# Designing a minibinder for the molybdopterin synthase sulfur carrier subunit

Target, the molybdopterin synthase sulfur carrier subunit: MNKVIFFAQIRELIGTECIMLEASQLSVSCLIEQLSKRGDQWLLAFKESSVLCAVNQTLVDFNYIVQEGDEIAFFPPVTGG

Starting binder: MNSYKKQLRVLLIILEDADREKDPEQKEQKLAWTEGFLERIIAAAEGEDDDESDEKLVKVLKKVKKLVKKNISKAIKEVRKILEQ

Computed backbone of the complex, before any changes:
Amino acid sequence: MNKVIFFAQIRELIGTECIMLEASQLSVSCLIEQLSKRGDQWLLAFKESSVLCAVNQTLVDFNYIVQEGDEIAFFPPVTGG
Amino acid sequence: MNSYKKQLRVLLIILEDADREKDPEQKEQKLAWTEGFLERIIAAAEGEDDDESDEKLVKVLKKVKKLVKKNISKAIKEVRKILEQ
């Protein structure tokens, strides 16, 4: 079981601050694809931005494989400027 | 360092999100998460062998960590100042 947390514009778009789901053994990219299918606002949140991901409060790339009990967080893009 | 620049920009996003939060319990949760995120950055910067520029970053981030619960506006200003150098 994994807790997934959404910050800032991502949270505002989907209307939920966090969810619980089974994501163990999924890559972060696969998790994003699954979350995108939950609805139009979810697709918008993950499609319109190069979201950033943290696992257990450490930034990870999208190839990271989720482990059982991991806490996952998503943030909007951080473009300089 | 470019790797820390991304982490600092995420830190700024989280701090600004917490500053805008109207629900005291949600704000406290966001600030607690922010402190944990800061600890991860500080630990990573302290653990690197070639950390001459990282010593300055660690000092500023420890200051930011102390400010998160006391004066989030000052915490935001300190992070923004680092990013604008």

Nothing here was made or tested in a lab; all structures and binding effects are predictions.

## Step 1: L31Q and W33F

Both mutations were in the binder's second helix. L31 had no steady target contact, while W33 lay against the target's F7, A54, Q57, A73 and F75 and hydrogen-bonded to E71.

The variant was predicted to outperform the starting binder and became the running best. F33 gave up A54 and E71 but reached I5, and binder R9 gained a hydrogen bond to the target's T79 backbone. Phenylalanine may suit this largely nonpolar patch, though Q31, still without steady contact, could also have contributed.

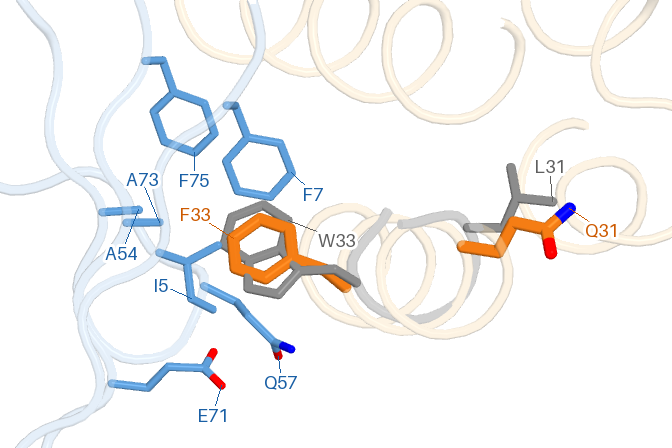
W33F and L31Q with target I5, F7, E71 and F75, showing old side chains in gray, new ones in orange and target residues in blue. Each close-up shows one of several predicted models, with close polar atoms joined by dashes; some don't hold up in repeat predictions, and the text doesn't count them.

## Step 2: R9H, V10L and D17I

In the first helix, R9 touched the target's V78 and T79, and V10 touched L59 and F75. D17 hydrogen-bonded to the target's A8 backbone and formed a salt bridge with R11.

The predicted complex was far looser than with the running best, and no reliable pose emerged. Isoleucine cannot make aspartate's polar bonds, but any of the mutations could have been responsible.

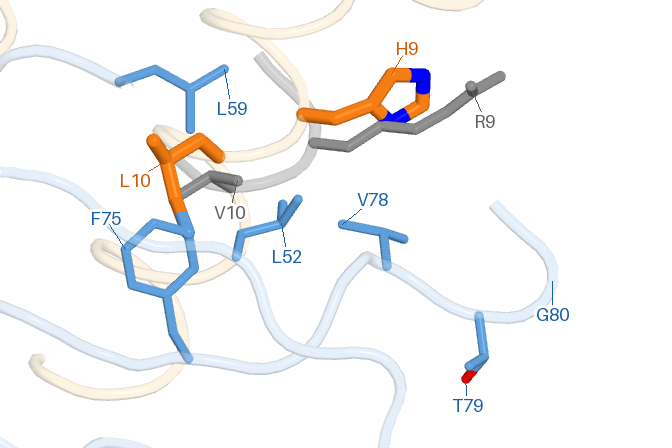
V10L and R9H with target L59, F75, V78 and T79.

## Step 3: D17Y

This step changed only D17, the binder's partner for target A8 and R11.

Predicted binding came out far worse than for the running best. Y17 rested against target F7, A8 and R11 and hydrogen-bonded to R11, while binder K30 gained a salt bridge to target E17. Those gains apparently could not offset losing D17's backbone bond and charge pairing, along with binder I13's contact with target P76.

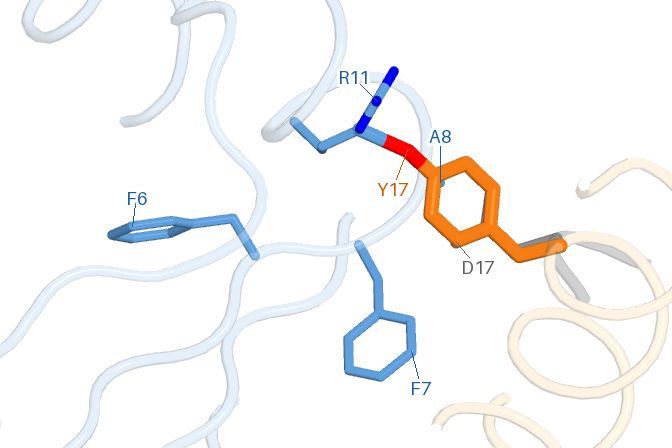
D17Y with target F7, A8 and R11.

## Step 4: I14E

Binder I14, in the first helix, sat against the target's aromatic F7 and F75.

The mutation appeared to impair modelled binding severely, leaving no dependable pose. Burying a carboxylate against nonpolar rings probably cost too much, since it would shed water without gaining a polar partner.

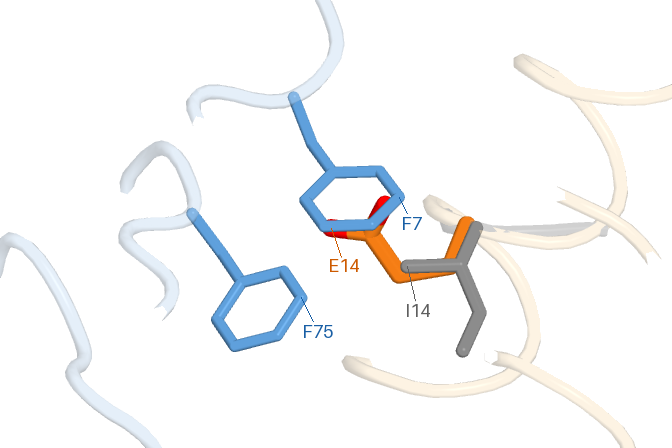
I14E laid onto the earlier design's pose, with target F7 and F75.

## Step 5: F33M and R40L

F33 covered the target's I5, F7, Q57, A73 and F75. Farther along the second helix, R40 leaned on target Q57.

Introducing the pair sharply lowered predicted affinity, and the binder could not be placed with confidence. Flexible methionine may have been a poor substitute for a flat ring, although the loss of arginine was not tested separately.

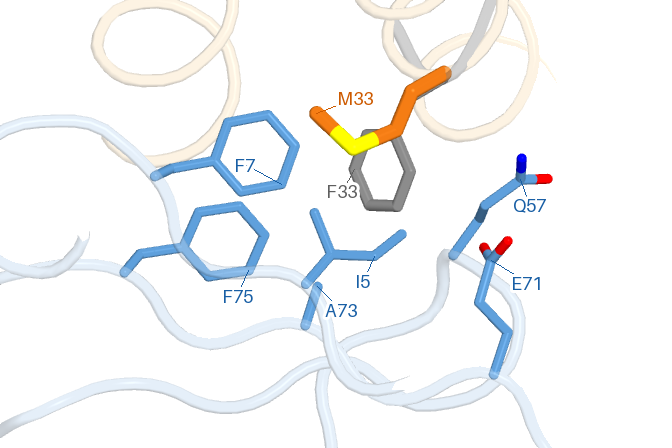
F33M laid onto the earlier design's pose, with target I5, F7, A73 and F75.

## Step 6: I14V

This mutation trimmed one carbon from the binder side chain facing target F7 and F75.

It yielded a binder predicted to be about equivalent to the running best, which kept I14. Valine still reached both rings, suggesting that nonpolar character mattered more here than the extra carbon.

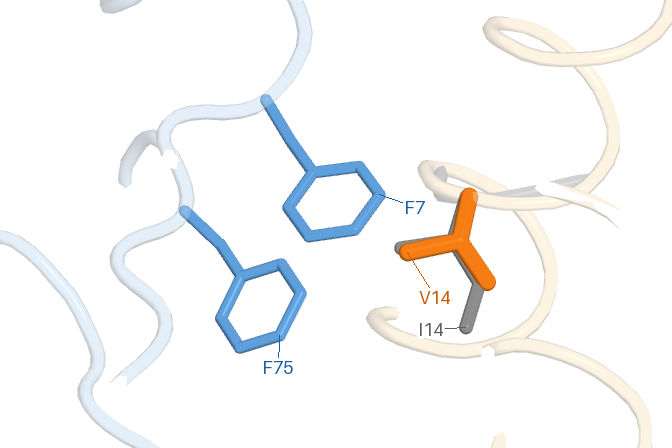
I14V with target F7 and F75.

## Step 7: K30R, F33L and F37M

In the second helix, K30 sat near the target's similarly charged R11, F33 covered the patch around F7 and F75, and F37 touched Q57 and L59.

This variant was predicted to underperform the running best by a wide margin and had no convincing pose. Removing both rings may have stripped away too much packing, while arginine preserved the likely charge repulsion.

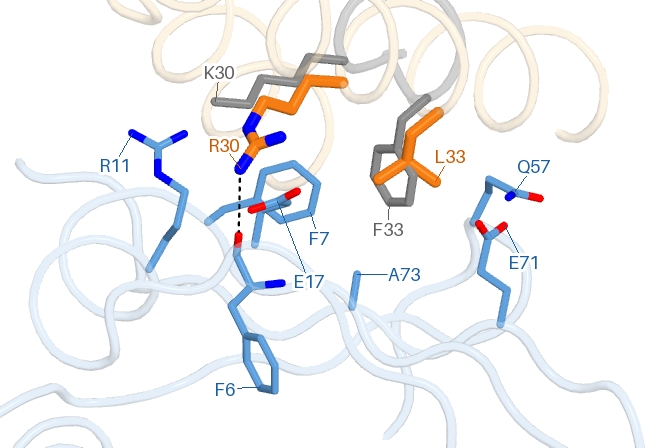
F33L and K30R with target F7, R11, Q57 and A73.

## Step 8: I13A, K30S and A32V

Binder I13 rested on the target's P76, K30 lay near R11, and A32 grazed Q57.

The complex was expected to be much looser than with the running best. A13 only brushed target V78, S30 only brushed F7, and V32 had no lasting contact. Binder R9 also lost its bond to target T79, and F33 lost I5. Thinner packing plausibly outweighed any relief from removing the lysine's charge.

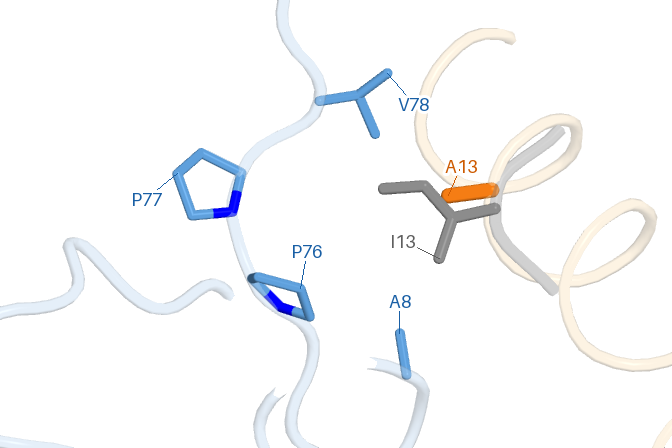
I13A with target A8, P76 and V78.

## Step 9: I14M, G36V and F37L

Binder I14 contacted the target's F7 and F75, G36 lay just within reach of Q57, and F37 met Q57 and L59.

Against the running best, computed binding was far worse, with no trustworthy pose. Valine may have crowded the space beside glycine, or the other mutations may have spoiled the nonpolar fit.

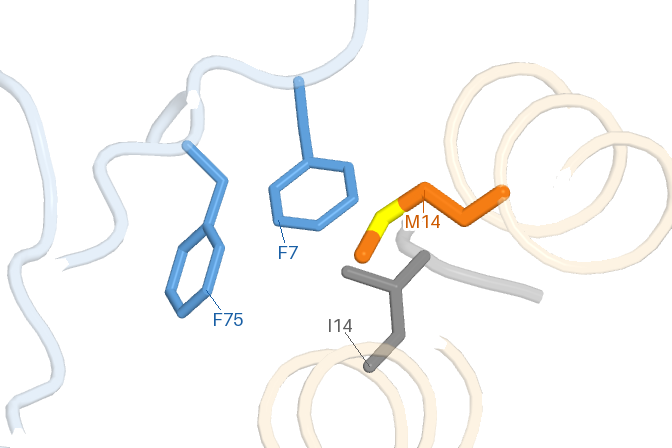
I14M with target F7 and F75.

## Step 10: V10F

Binder V10 nestled against the target's L59 and F75.

The mutation appeared to do great harm to predicted binding, and no pose could be relied on. Both side chains are hydrophobic, so size or shape was the likely problem: a ring may not fit where valine did.

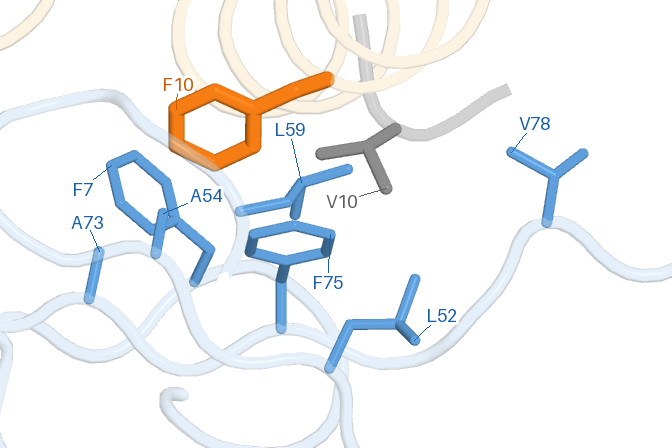
V10F with target L52, L59, F75 and V78.

## Step 11: D17R

This mutation reversed the charge of the binder residue that bonded to the target's A8 backbone and R11.

Introducing it greatly lowered predicted affinity and left the pose uncertain. Arginine would replace attraction to R11 with repulsion, which fit the idea that this site favors aspartate's short, acidic side chain.

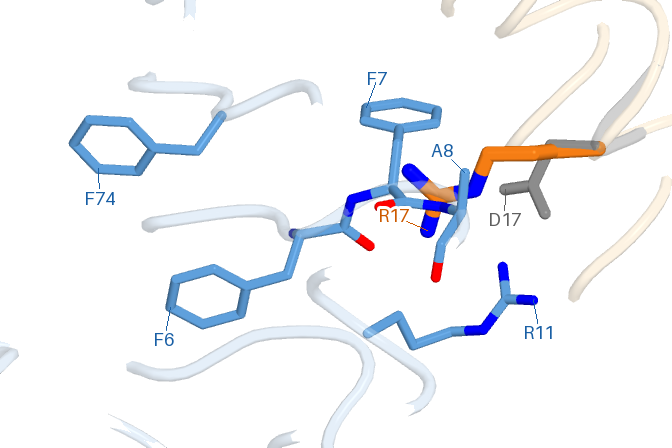
D17R laid onto the earlier design's pose, with target A8 and R11.

## Step 12: K6L, R9L and I13L

Along the first helix, K6 touched the target's L52 and L59, R9 touched V78 and bonded to the T79 backbone, and I13 touched P76.

Together the mutations yielded a tighter predicted binder, the new running best. L6 kept the lysine's partners, L9 lost the hydrogen bond but lay along target V78 and G80, and both L13 and binder V10 added V78. Leucines probably matched this greasy surface better than charged residues had, though no single mutation could be credited.

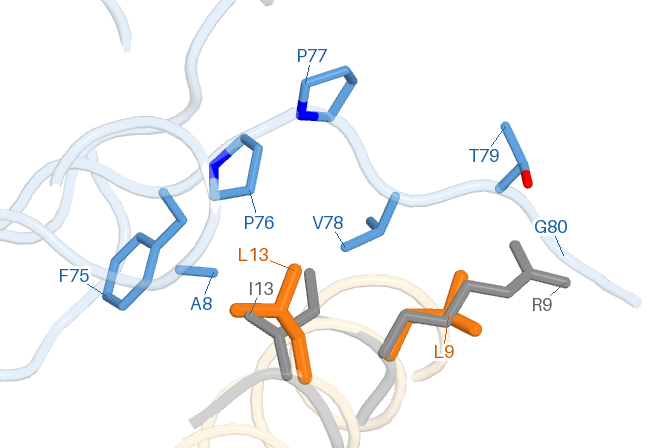
I13L and R9L with target P76, V78, T79 and G80.

## Step 13: L6V, V10I and I14H

Binder L6 contacted the target's L52 and L59, V10 contacted L59, F75 and V78, and I14 contacted F7 and F75.

The variant fell far short of the running best in predicted binding and found no credible pose. Polar histidine against the rings was one plausible cause, but reshaping positions 6 and 10 could also have mattered.

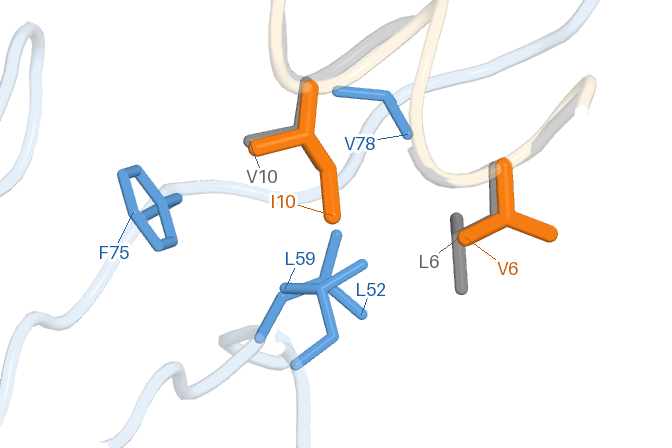
V10I and L6V laid onto the earlier design's pose, with target L52, L59, F75 and V78.

## Step 14: D17Y

Tyrosine was tried again, now in the leucine-bearing running best, where D17's only steady contact was packing against target A8.

The predicted complex was much looser. Y17 also packed against A8, so the contacts did not explain the drop, although it echoed step 3.

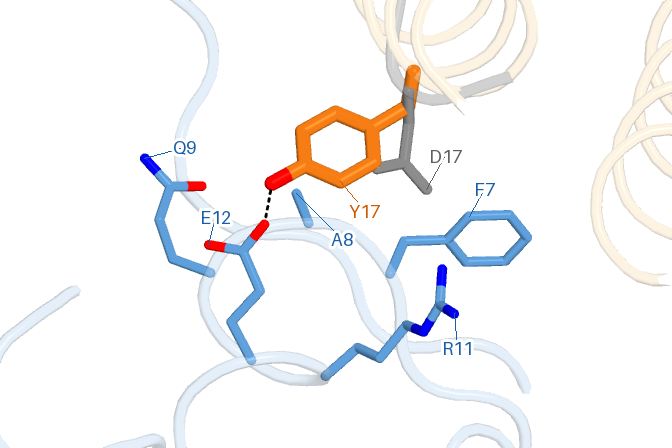
D17Y with target A8, R11 and E12.

## Step 15: I14T, K30R and R40Y

Binder I14 met the target's F7 and F75, K30 was close to R11, and R40 hydrogen-bonded to Q57 and the N56 backbone.

Modelled binding was far worse than for the running best. T14 kept both rings, and R30 gained target F7 and a bond to the F6 backbone but remained near R11. Y40 merely skimmed target Q57 and T58, while binder L13 and D17 shifted toward target F7. The lost bonds at position 40 and added polarity at 14 may both have hurt.

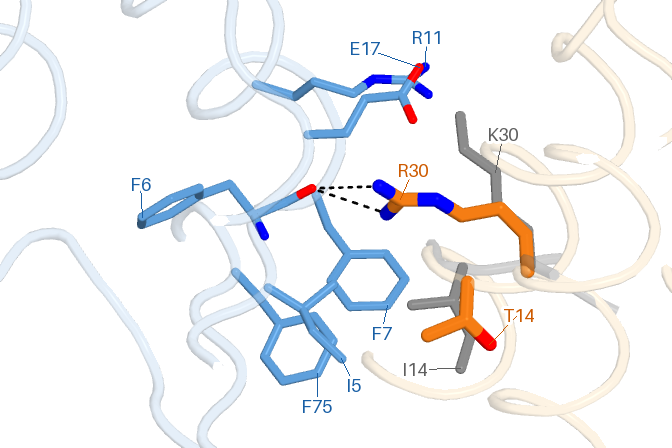
K30R and I14T with target F6, F7, R11 and F75.

## Step 16: L6A, E21D and F33V

Binder L6 lay on the target's L52 and L59, the loop residue E21 grazed R11, and F33 spanned the patch from I5 to F75.

These mutations appeared to weaken predicted binding drastically, and no clear pose remained. Shrinking both hydrophobic side chains probably left gaps, though their separate effects were unknown.

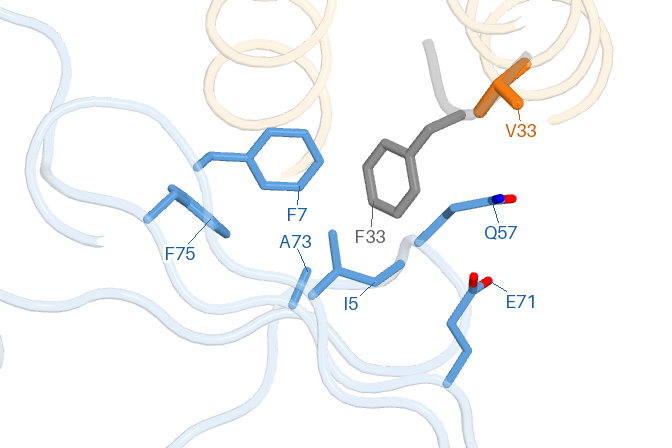
F33V with target I5, F7, A73 and F75.

## Step 17: F37S

Binder F37 rested against the target's Q57 and L59.

Introducing serine steeply lowered predicted affinity, with no well-defined pose. A small, polar side chain probably could not cover L59 as the ring had.

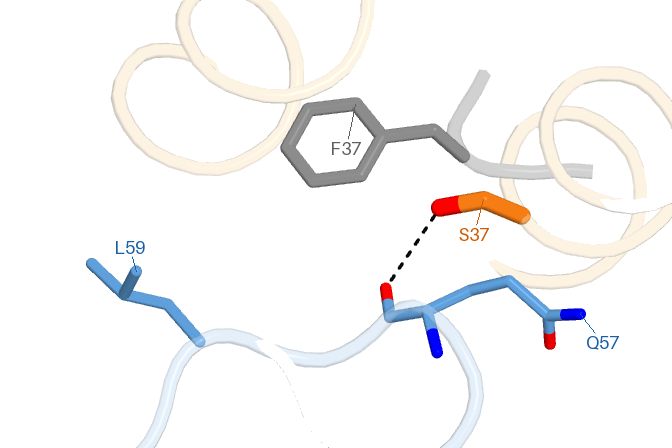
F37S with target Q57 and L59.

## Step 18: K30Q

Binder K30 still held its positive charge near the target's R11.

The mutation yielded a binder expected to be tighter, and it was carried forward as the running best. Q30 touched target F7 and R11 only lightly, so relief of repulsion was the likely benefit. Serine had also removed the charge in step 8, but alongside other mutations that may have masked any gain.

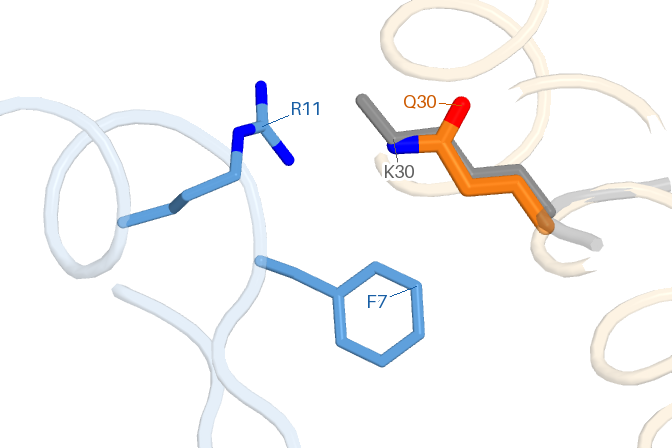
K30Q with target F7 and R11.

## Step 19: Q30F and G36R

In the second helix, Q30 brushed the target's F7 and R11, and G36 brushed Q57.

This variant was predicted to underperform the running best and was dropped. F30 packed against target F7 and R11, and R36 met Q57 and formed a salt bridge with E71. However, binder F37 lost target L59, hinting that the added bulk disturbed existing packing.

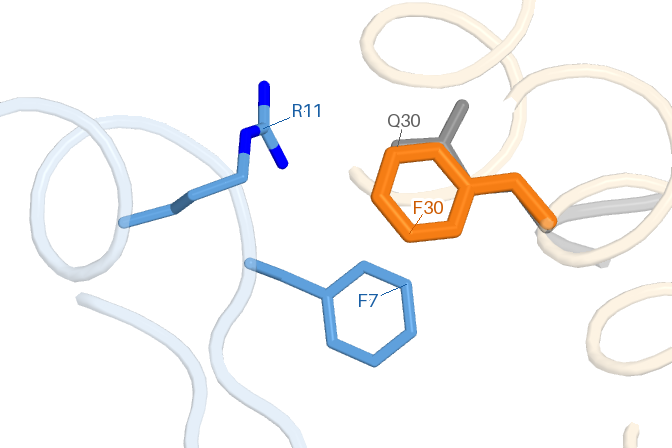
Q30F with target F7 and R11.

## What this target wants

The best design came from step 18 and carried K6L, R9L, I13L, K30Q, L31Q and W33F. It was predicted to bind far better than the starting binder, with a confidently modelled interface.

Final binder: MNSYKLQLLVLLLILEDADREKDPEQKEQQQAFTEGFLERIIAAAEGEDDDESDEKLVKVLKKVKKLVKKNISKAIKEVRKILEQ

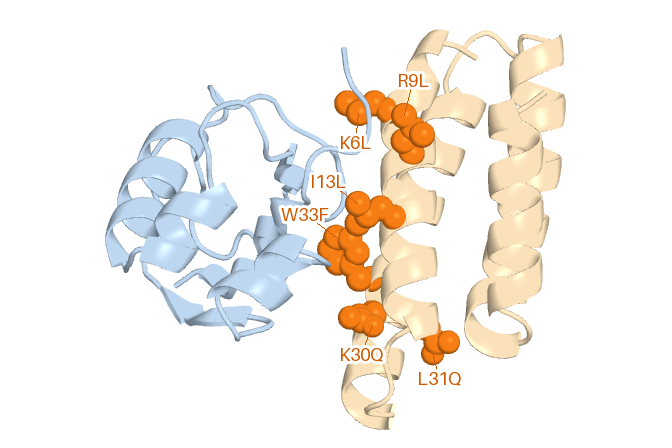
The final complex, with the target in pale blue, the binder in pale orange and side chains that differ from the start as orange spheres.

The predictions favored a nonpolar face on the binder's first helix. Leucines at 6, 9 and 13, introduced together, covered target L52, L59, P76 and V78. Position 10 favored compact valine against target L59 and F75, and position 14 accepted isoleucine or valine against F7 and F75. Position 17 favored aspartate, which in the final model bonded to the target's A8 backbone and R11.

On the second helix, the predictions favored phenylalanine at 33, over the target's F7 and F75 patch, and at 37, against Q57 and L59. Neutral glutamine suited position 30, beside target R11. G36 and R40 were changed only in combinations, so the case for keeping them was less certain.

The predictions argued against positive charge near target R11, an acid at binder position 14, a ring at 10 or 17, and shrinking the phenylalanines. Extra contacts did not reliably help when they came at the expense of existing ones.